The target was a putative pre-16S rRNA nuclease from Chloroflexota.

Target sequence: MRILAVDHGEKRIGLALSDPTATIASPLKVIEHVSRLVDAAQVADVAAQNEVGIIVVGQSYDEDGNPNPAGRRAGRFADELRRLTNIPVVMWDESNSTQIARAARIELGVSRKKRAGHQDQFAAAVILQSYLEEKRNP

Starting binder sequence: DKENKKIVKEILELLERLEKALKKKDSKDDEIKELYEEVGKRFKKIAEFGENPKLIRFWRILEKAYENGSDSEDIIEFLKFIKKELKKLLKK

Co-folded model of the target and the binder:
Amino acid sequence: MRILAVDHGEKRIGLALSDPTATIASPLKVIEHVSRLVDAAQVADVAAQNEVGIIVVGQSYDEDGNPNPAGRRAGRFADELRRLTNIPVVMWDESNSTQIARAARIELGVSRKKRAGHQDQFAAAVILQSYLEEKRNP
Amino acid sequence: DKENKKIVKEILELLERLEKALKKKDSKDDEIKELYEEVGKRFKKIAEFGENPKLIRFWRILEKAYENGSDSEDIIEFLKFIKKELKKLLKK
Repeated sequence: MRILAVDHGEKRIGLALSDPTATIASPLKVIEHVSRLVDAAQVADVAAQNEVGIIVVGQSYDEDGNPNPAGRRAGRFADELRRLTNIPVVMWDESNSTQIARAARIELGVSRKKRAGHQDQFAAAVILQSYLEEKRNP
Repeated sequence: DKENKKIVKEILELLERLEKALKKKDSKDDEIKELYEEVGKRFKKIAEFGENPKLIRFWRILEKAYENGSDSEDIIEFLKFIKKELKKLLKK
């Protein structure tokens, strides 16, 4: 099965997908934000069409450990997504991973010139790689 | 394709009626259910041609959202999204 990661932004939603063995994260695509329901419908459809067994939604926190505004939006998106699909939805903060250095290397490996239009997909790939590495090396 | 465009136009007309019915809030259950059924019948016809499977999947997701009690404003936004995608088919 594959794992899909979602970076739910205000204007764009970045998607990344793992290989069938859930080992390697790759950027997939960017979806333009329309509404929480439409965003969730589009992500649920992508998951269904790609043999996805788990959807990982990026979570973020402030310095006090509470979700920041982006994290709260991501949480509401995840709640809507759970209403539209039976695929498990997991919130994931890449800062929980001991593999943050690997995620940074992925970011550094993407040329700044190539990142125009790719940045949201790359962010989703960082989330996914962080999740995959943590599950391999708990 | 000529038959598909005719069906797409019929769906667009039905979606306009469905959007208006959802905005009224009061005259909803029987009229709205009938409109959902009529739209669904036309999407089934498009599915028989093997065309536009993405739009058919979005329609089914919308139906599930309605059955699950999604807010009318969210449903209306999703209807507008589907109408926009259907209109692209008429330009081709």

Nothing was measured in a laboratory; all structures and effects on binding were a model's predictions.

## Candidate 1: E77V

E77V replaced an acidic side chain in the binder's fourth helix with a small, branched hydrophobic one. The starting design had no reliable placement on the target, so Glu77 had no assignable partners. The mutation was predicted to weaken binding. The candidate could not be placed either, and the starting design remained the parent sequence.

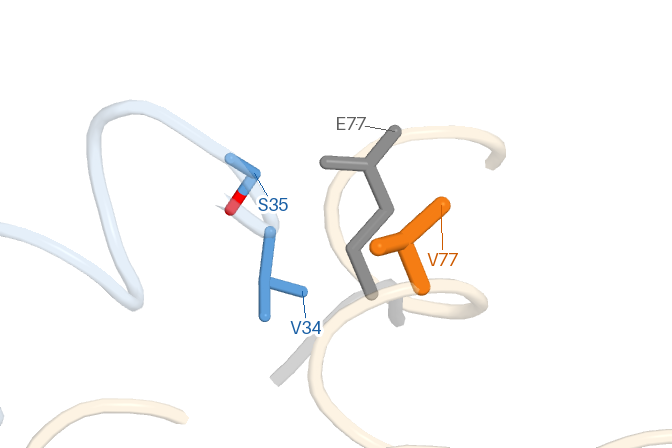
E77V is shown with the old side chain in gray, the new one in orange, and target residues Val34 and Ser35 in blue. The close-ups each come from a single predicted structure, whose polar contacts are dashed; a bond that most other predictions lack is treated as absent in the text.

## Candidate 2: I75L

I75L, also in the fourth helix, changed the branching of a hydrophobic residue with no known target contacts. Computed binding went down, and the mutation was dropped. With the binding mode still uncertain, no contact could explain the loss.

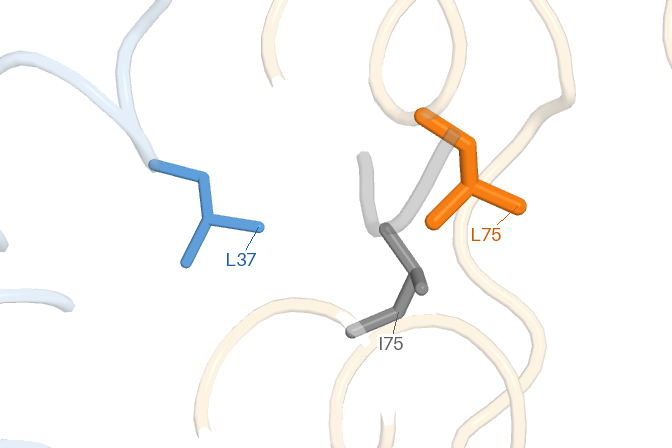
I75L is shown with the target's Leu37.

## Candidate 3: K54L

K54L removed a positive charge from the third helix, where the partners of Lys54 were undefined. This candidate was predicted to bind more weakly than the parent sequence. The added hydrophobic surface brought no clear docking arrangement, and lysine stayed.

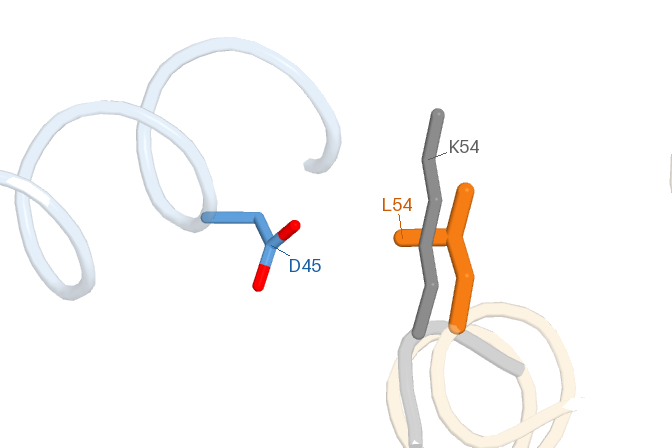
K54L appears with Asp45 of the target.

## Candidate 4: R57L

One helical turn along, R57L exchanged another basic residue of unknown contacts for leucine. The exchange was predicted to impair binding and was not kept. Neither complex was defined well enough to show why.

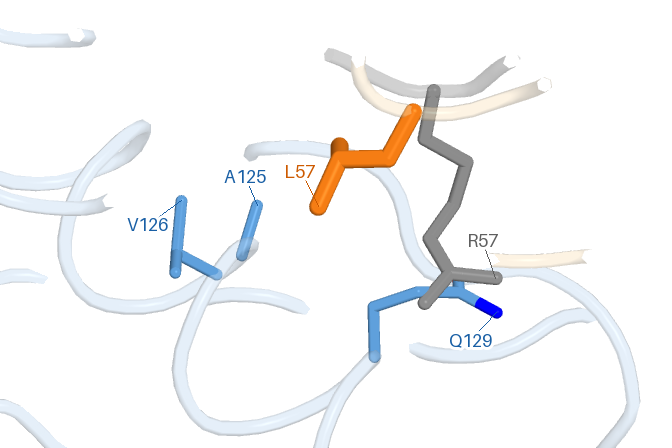
R57L is drawn with target residues Ala125, Val126 and Gln129, with the old binder superimposed on the new pose.

## Candidate 5: R57Y and F78V

R57Y added an aromatic ring to the third helix, while F78V took one from the fourth. Neither original residue yet had an established partner. Together the mutations were predicted to destabilize the complex, and both were discarded. The placement remained unresolved, and their effects could not be separated.

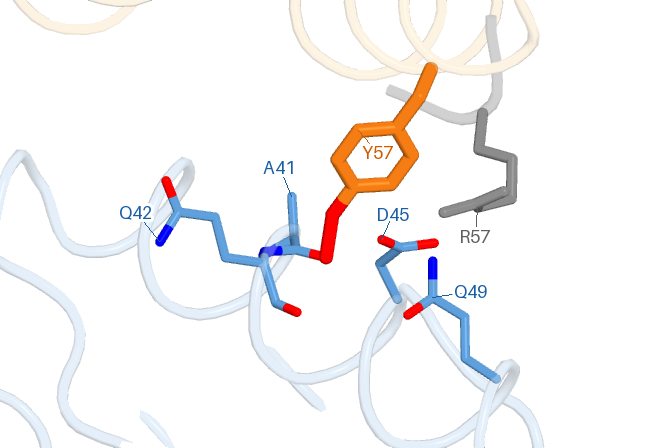
R57Y is shown with the target's Ala41, Gln42, Asp45 and Gln49.

## Candidate 6: E85R

E85R reversed a charge late in the fourth helix, at another position without defined contacts. Computed binding rose sharply, and this candidate became the parent sequence.

The binder now had a well-defined place on the target, yet Arg85 made no consistent contact there. The benefit was therefore probably indirect. Replacing a negative charge with a positive one may have shifted the binder's electrostatics or the arrangement of its helices, but the contacts did not reveal the cause.

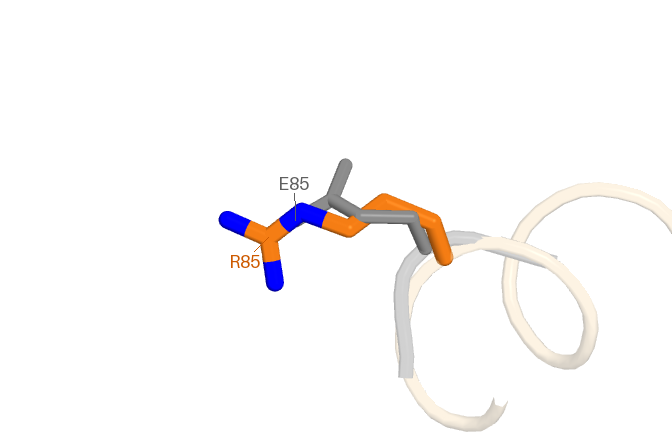
E85R is shown in close-up, with no target residue near enough to be drawn.

## Candidate 7: R57G and D74E

In the new parent sequence, Arg57 lay against the target's Asp45 and Gln49 and formed a salt bridge with Asp45, while Asp74 touched the target's Leu37. R57G removed the first side chain, and D74E lengthened the second. The pair was predicted to weaken binding greatly and was rejected.

The binder no longer docked reliably. Losing the salt bridge and putting flexible glycine in a helix were plausible causes, though this candidate could not rule out a cost from D74E.

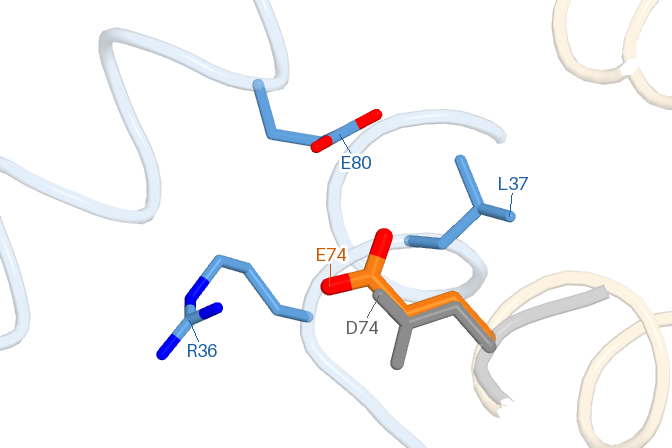
D74E is shown with target residues Arg36, Leu37 and Glu80, with the candidate overlaid on the earlier design's pose.

## Candidate 8: F58Q and D74L

F58Q put a polar amide in place of a ring that rested on the target's Gln42 and Asp45. D74L made the acidic neighbor of the target's Leu37 hydrophobic. The candidate was predicted to bind more tightly, and both mutations joined E85R in the parent sequence.

Gln58 had no lasting contact, whereas Leu74 nestled against the target's Arg36, Leu37 and Glu80. Leucine plausibly suited both Leu37 and the nonpolar stems of those charged residues. Elsewhere, the binder's Ile61 met the target's Asp45, and the binder's Gly69 backbone and Ser70 gained hydrogen bonds to the target's Arg83 and Glu80, respectively. The binder's Phe81 lost contact with the target's Gln42. Neither mutation could yet be credited alone.

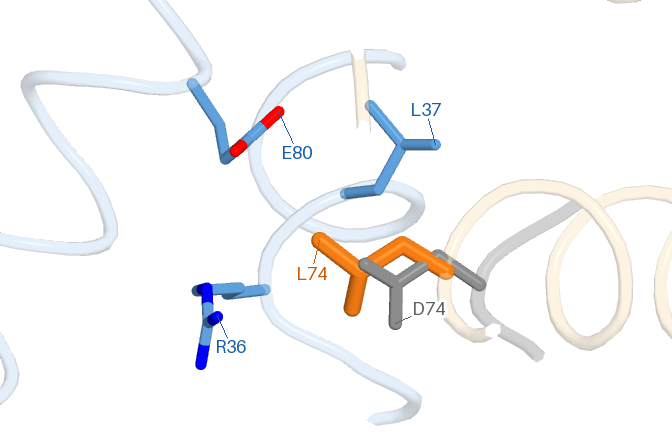
D74L appears with Arg36, Leu37 and Glu80 of the target.

## Candidate 9: R57L and F78M

R57L removed the charge that paired with the target's Asp45. F78M substituted a flexible chain for the ring covering the target's Leu37, Val38 and Ala41. Computed binding fell steeply, so the parent sequence was retained. No dependable binding mode remained, perhaps because a salt bridge and a hydrophobic contact had been disturbed at once.

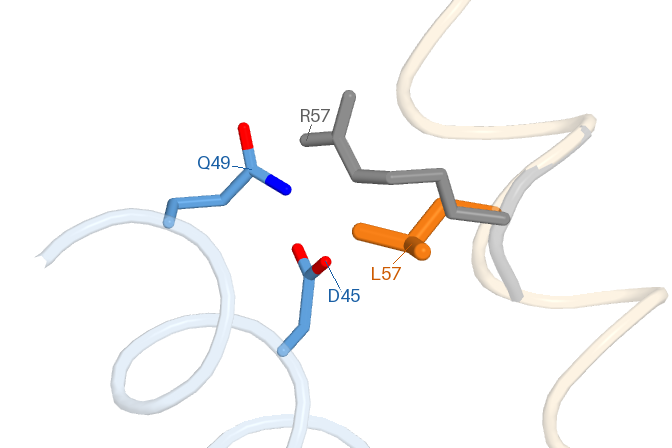
R57L is drawn with the target's Asp45 and Gln49, with the candidate superimposed on the earlier design's pose.

## Candidate 10: G69S

G69S added a small side chain to the loop between the third and fourth helices, where the Gly69 backbone hydrogen-bonded to the target's Arg83. It was predicted to destabilize the complex severely and was dropped. The binder's position became uncertain. Glycine adopts backbone angles that are costly for other residues, and this turn may have needed that freedom.

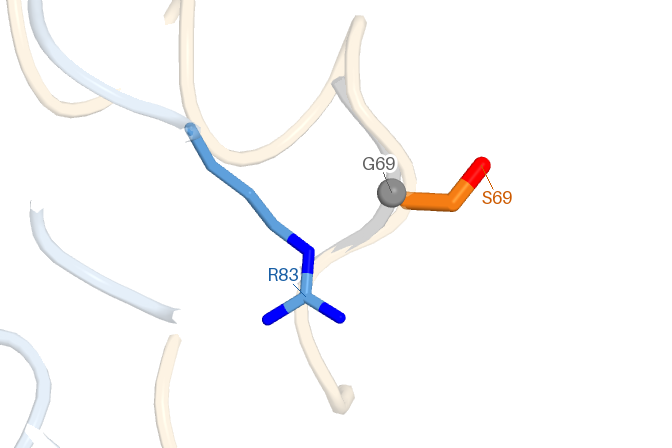
G69S is shown with the target's Arg83.

## Candidate 11: K54H

Lys54 sat near the target's Lys29, a potentially repulsive pairing of positive charges, and K54H introduced a mostly neutral ring there. The candidate was predicted to bind far more weakly and was set aside.

It had no trustworthy placement, and the contacts did not explain why. Since leucine had also fared poorly here, the lysine may have contributed to the binder's charge balance or helix stability.

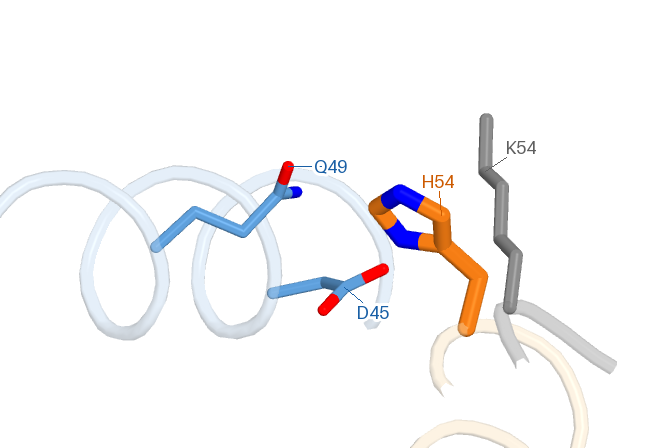
K54H appears with target residues Asp45 and Gln49.

## Candidate 12: Q58F

Q58F restored the original phenylalanine in place of a glutamine that had no regular target partner. The reversion was predicted to strengthen binding and entered the parent sequence.

Phe58 again lay across the target's Gln42 and Asp45, probably burying surface that glutamine had left open. The binder's Arg57 stopped packing against Asp45 but kept the salt bridge. This sequence differed from candidate 6 only by D74L, indicating that leucine had driven the gain in candidate 8 and masked a cost from F58Q.

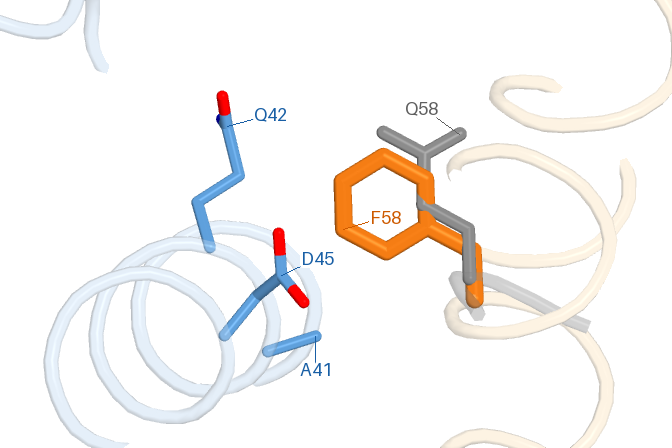
Q58F is shown with Ala41, Gln42 and Asp45 of the target.

## Candidate 13: N68R

N68R placed a long, basic side chain at the end of the third helix, where Asn68 was linked to the target's Arg83 by hydrogen bonds involving backbone atoms. Computed binding was essentially unchanged, and Asn68 stayed.

Arg68 preserved that bonding and also leaned against Arg83, while the binder's Lys64 gained a hydrogen bond to the backbone of the target's Leu84. The cost of bringing two arginines together may have offset these additions.

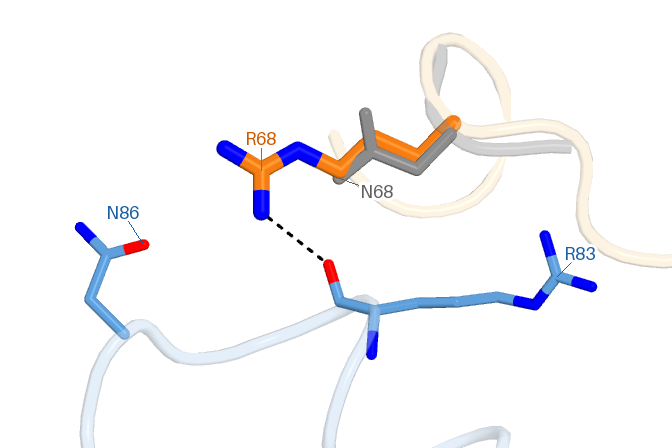
N68R is drawn with the target's Arg83 and Asn86.

## Candidate 14: A65I

A65I enlarged a third-helix residue whose methyl group touched the target's Leu37. The mutation was predicted to impair binding heavily and was not adopted. The candidate lacked a settled position on the target, suggesting that alanine filled a space too tight for branched isoleucine.

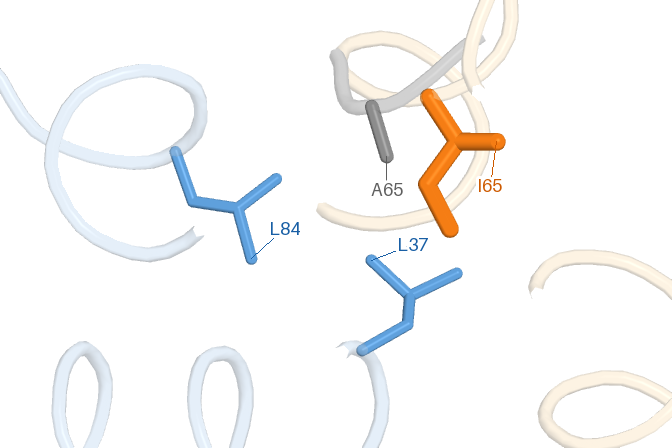
A65I appears with target residues Leu37 and Leu84.

## Candidate 15: N68R and F78L

N68R again replaced the asparagine bonded to the target's Arg83, this time with F78L, which removed the ring over the target's Leu37, Val38 and Ala41. Computed binding went down, leaving the parent sequence in place.

Leu78 reached the same residues, and the binder's Phe58 gained contact with Ala41. Arg68 touched Arg83 and bonded to that residue's backbone, but the bond through its own backbone was gone. Because N68R alone had been neutral, F78L was the likelier cause, perhaps because leucine filled the patch less completely.

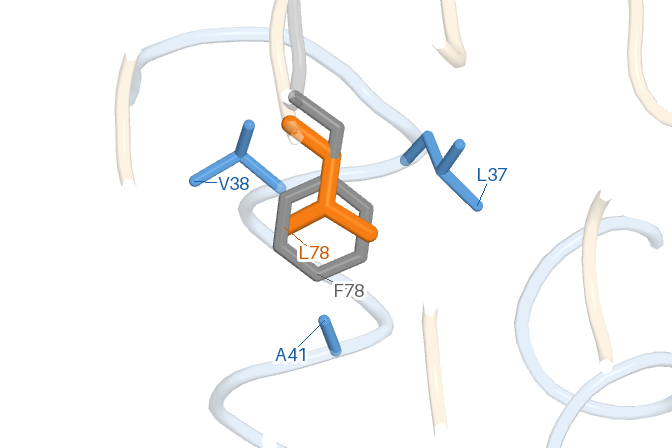
F78L is shown with the target's Leu37, Val38 and Ala41.

## Candidate 16: R57G

R57G, now on its own, removed the side chain that bridged to the target's Asp45 and rested on its Gln49. It was predicted to weaken binding drastically, and arginine was retained.

Reliable docking disappeared, as in candidate 7, showing that D74E was not needed for such a loss. Glycine may have loosened the helix, but leucine and tyrosine had also appeared only in poorer candidates, consistent with a role for arginine's charge.

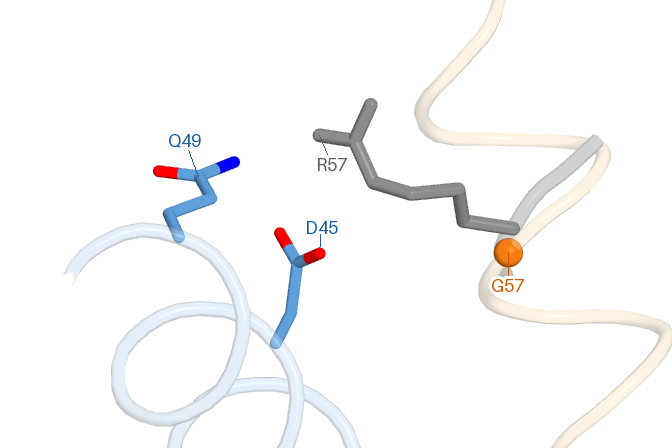
R57G is drawn with Asp45 and Gln49 of the target.

## Candidate 17: K64T

K64T shortened a third-helix side chain that lay along the target's Leu84. The candidate was predicted to bind about as tightly as the parent sequence, which was kept. Thr64 only grazed the target's Arg83 and Leu84, suggesting that the lysine's contact had contributed little.

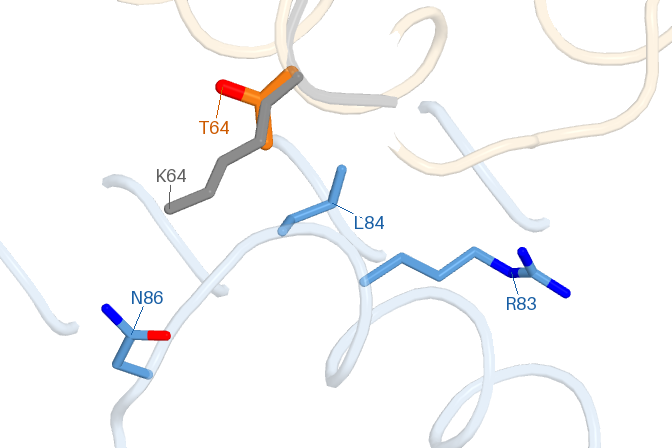
K64T appears with target residues Arg83, Leu84 and Asn86.

## The resulting binder

Candidate 12 was the best design overall. It differed from the start by D74L and E85R and was predicted to bind far more tightly, through a confidently modelled interface.

Final binder sequence: DKENKKIVKEILELLERLEKALKKKDSKDDEIKELYEEVGKRFKKIAEFGENPKLIRFWRILEKAYENGSDSELIIEFLKFIKKRLKKLLKK

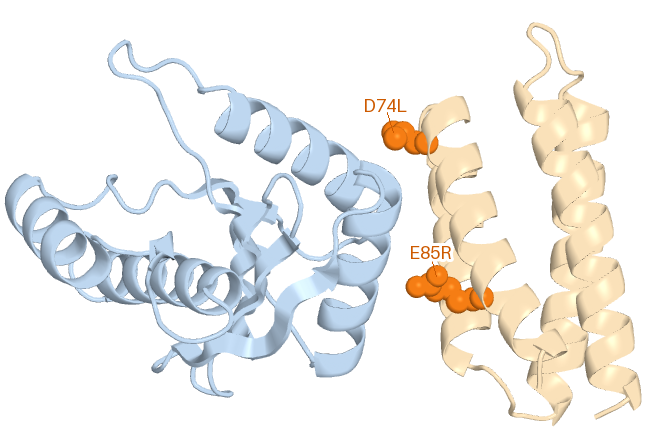
The whole final complex is shown with the target in pale blue, the binder in pale orange, and side chains that differ from the start as orange spheres.

The predictions favored hydrophobic cover for the target's Leu37, Val38 and Ala41, supplied by leucine at binder position 74, a phenylalanine ring at 78 and a small alanine at 65. Around this core, phenylalanine was preferred to glutamine at 58, over the target's Gln42 and Asp45. The binder's Ile61 met the target's Ala41 and Leu84, and its Phe81 met Val38 and Gln42, though neither position was varied.

At the polar edges, the favored binder had arginine at 57 to pair with the target's Asp45, and glycine at 69 within an Asn68–Ser70 segment hydrogen-bonded to the target's Arg83 and Glu80. Binder residues Lys54 and Arg85 were also preferred, for reasons the contacts left unexplained, while threonine at 64 and arginine at 68 were tolerated without gain. The predictions argued against adding bulk at 65 or 69, giving up the rings at 58 or 78, and removing the positive charges at 54 or 57.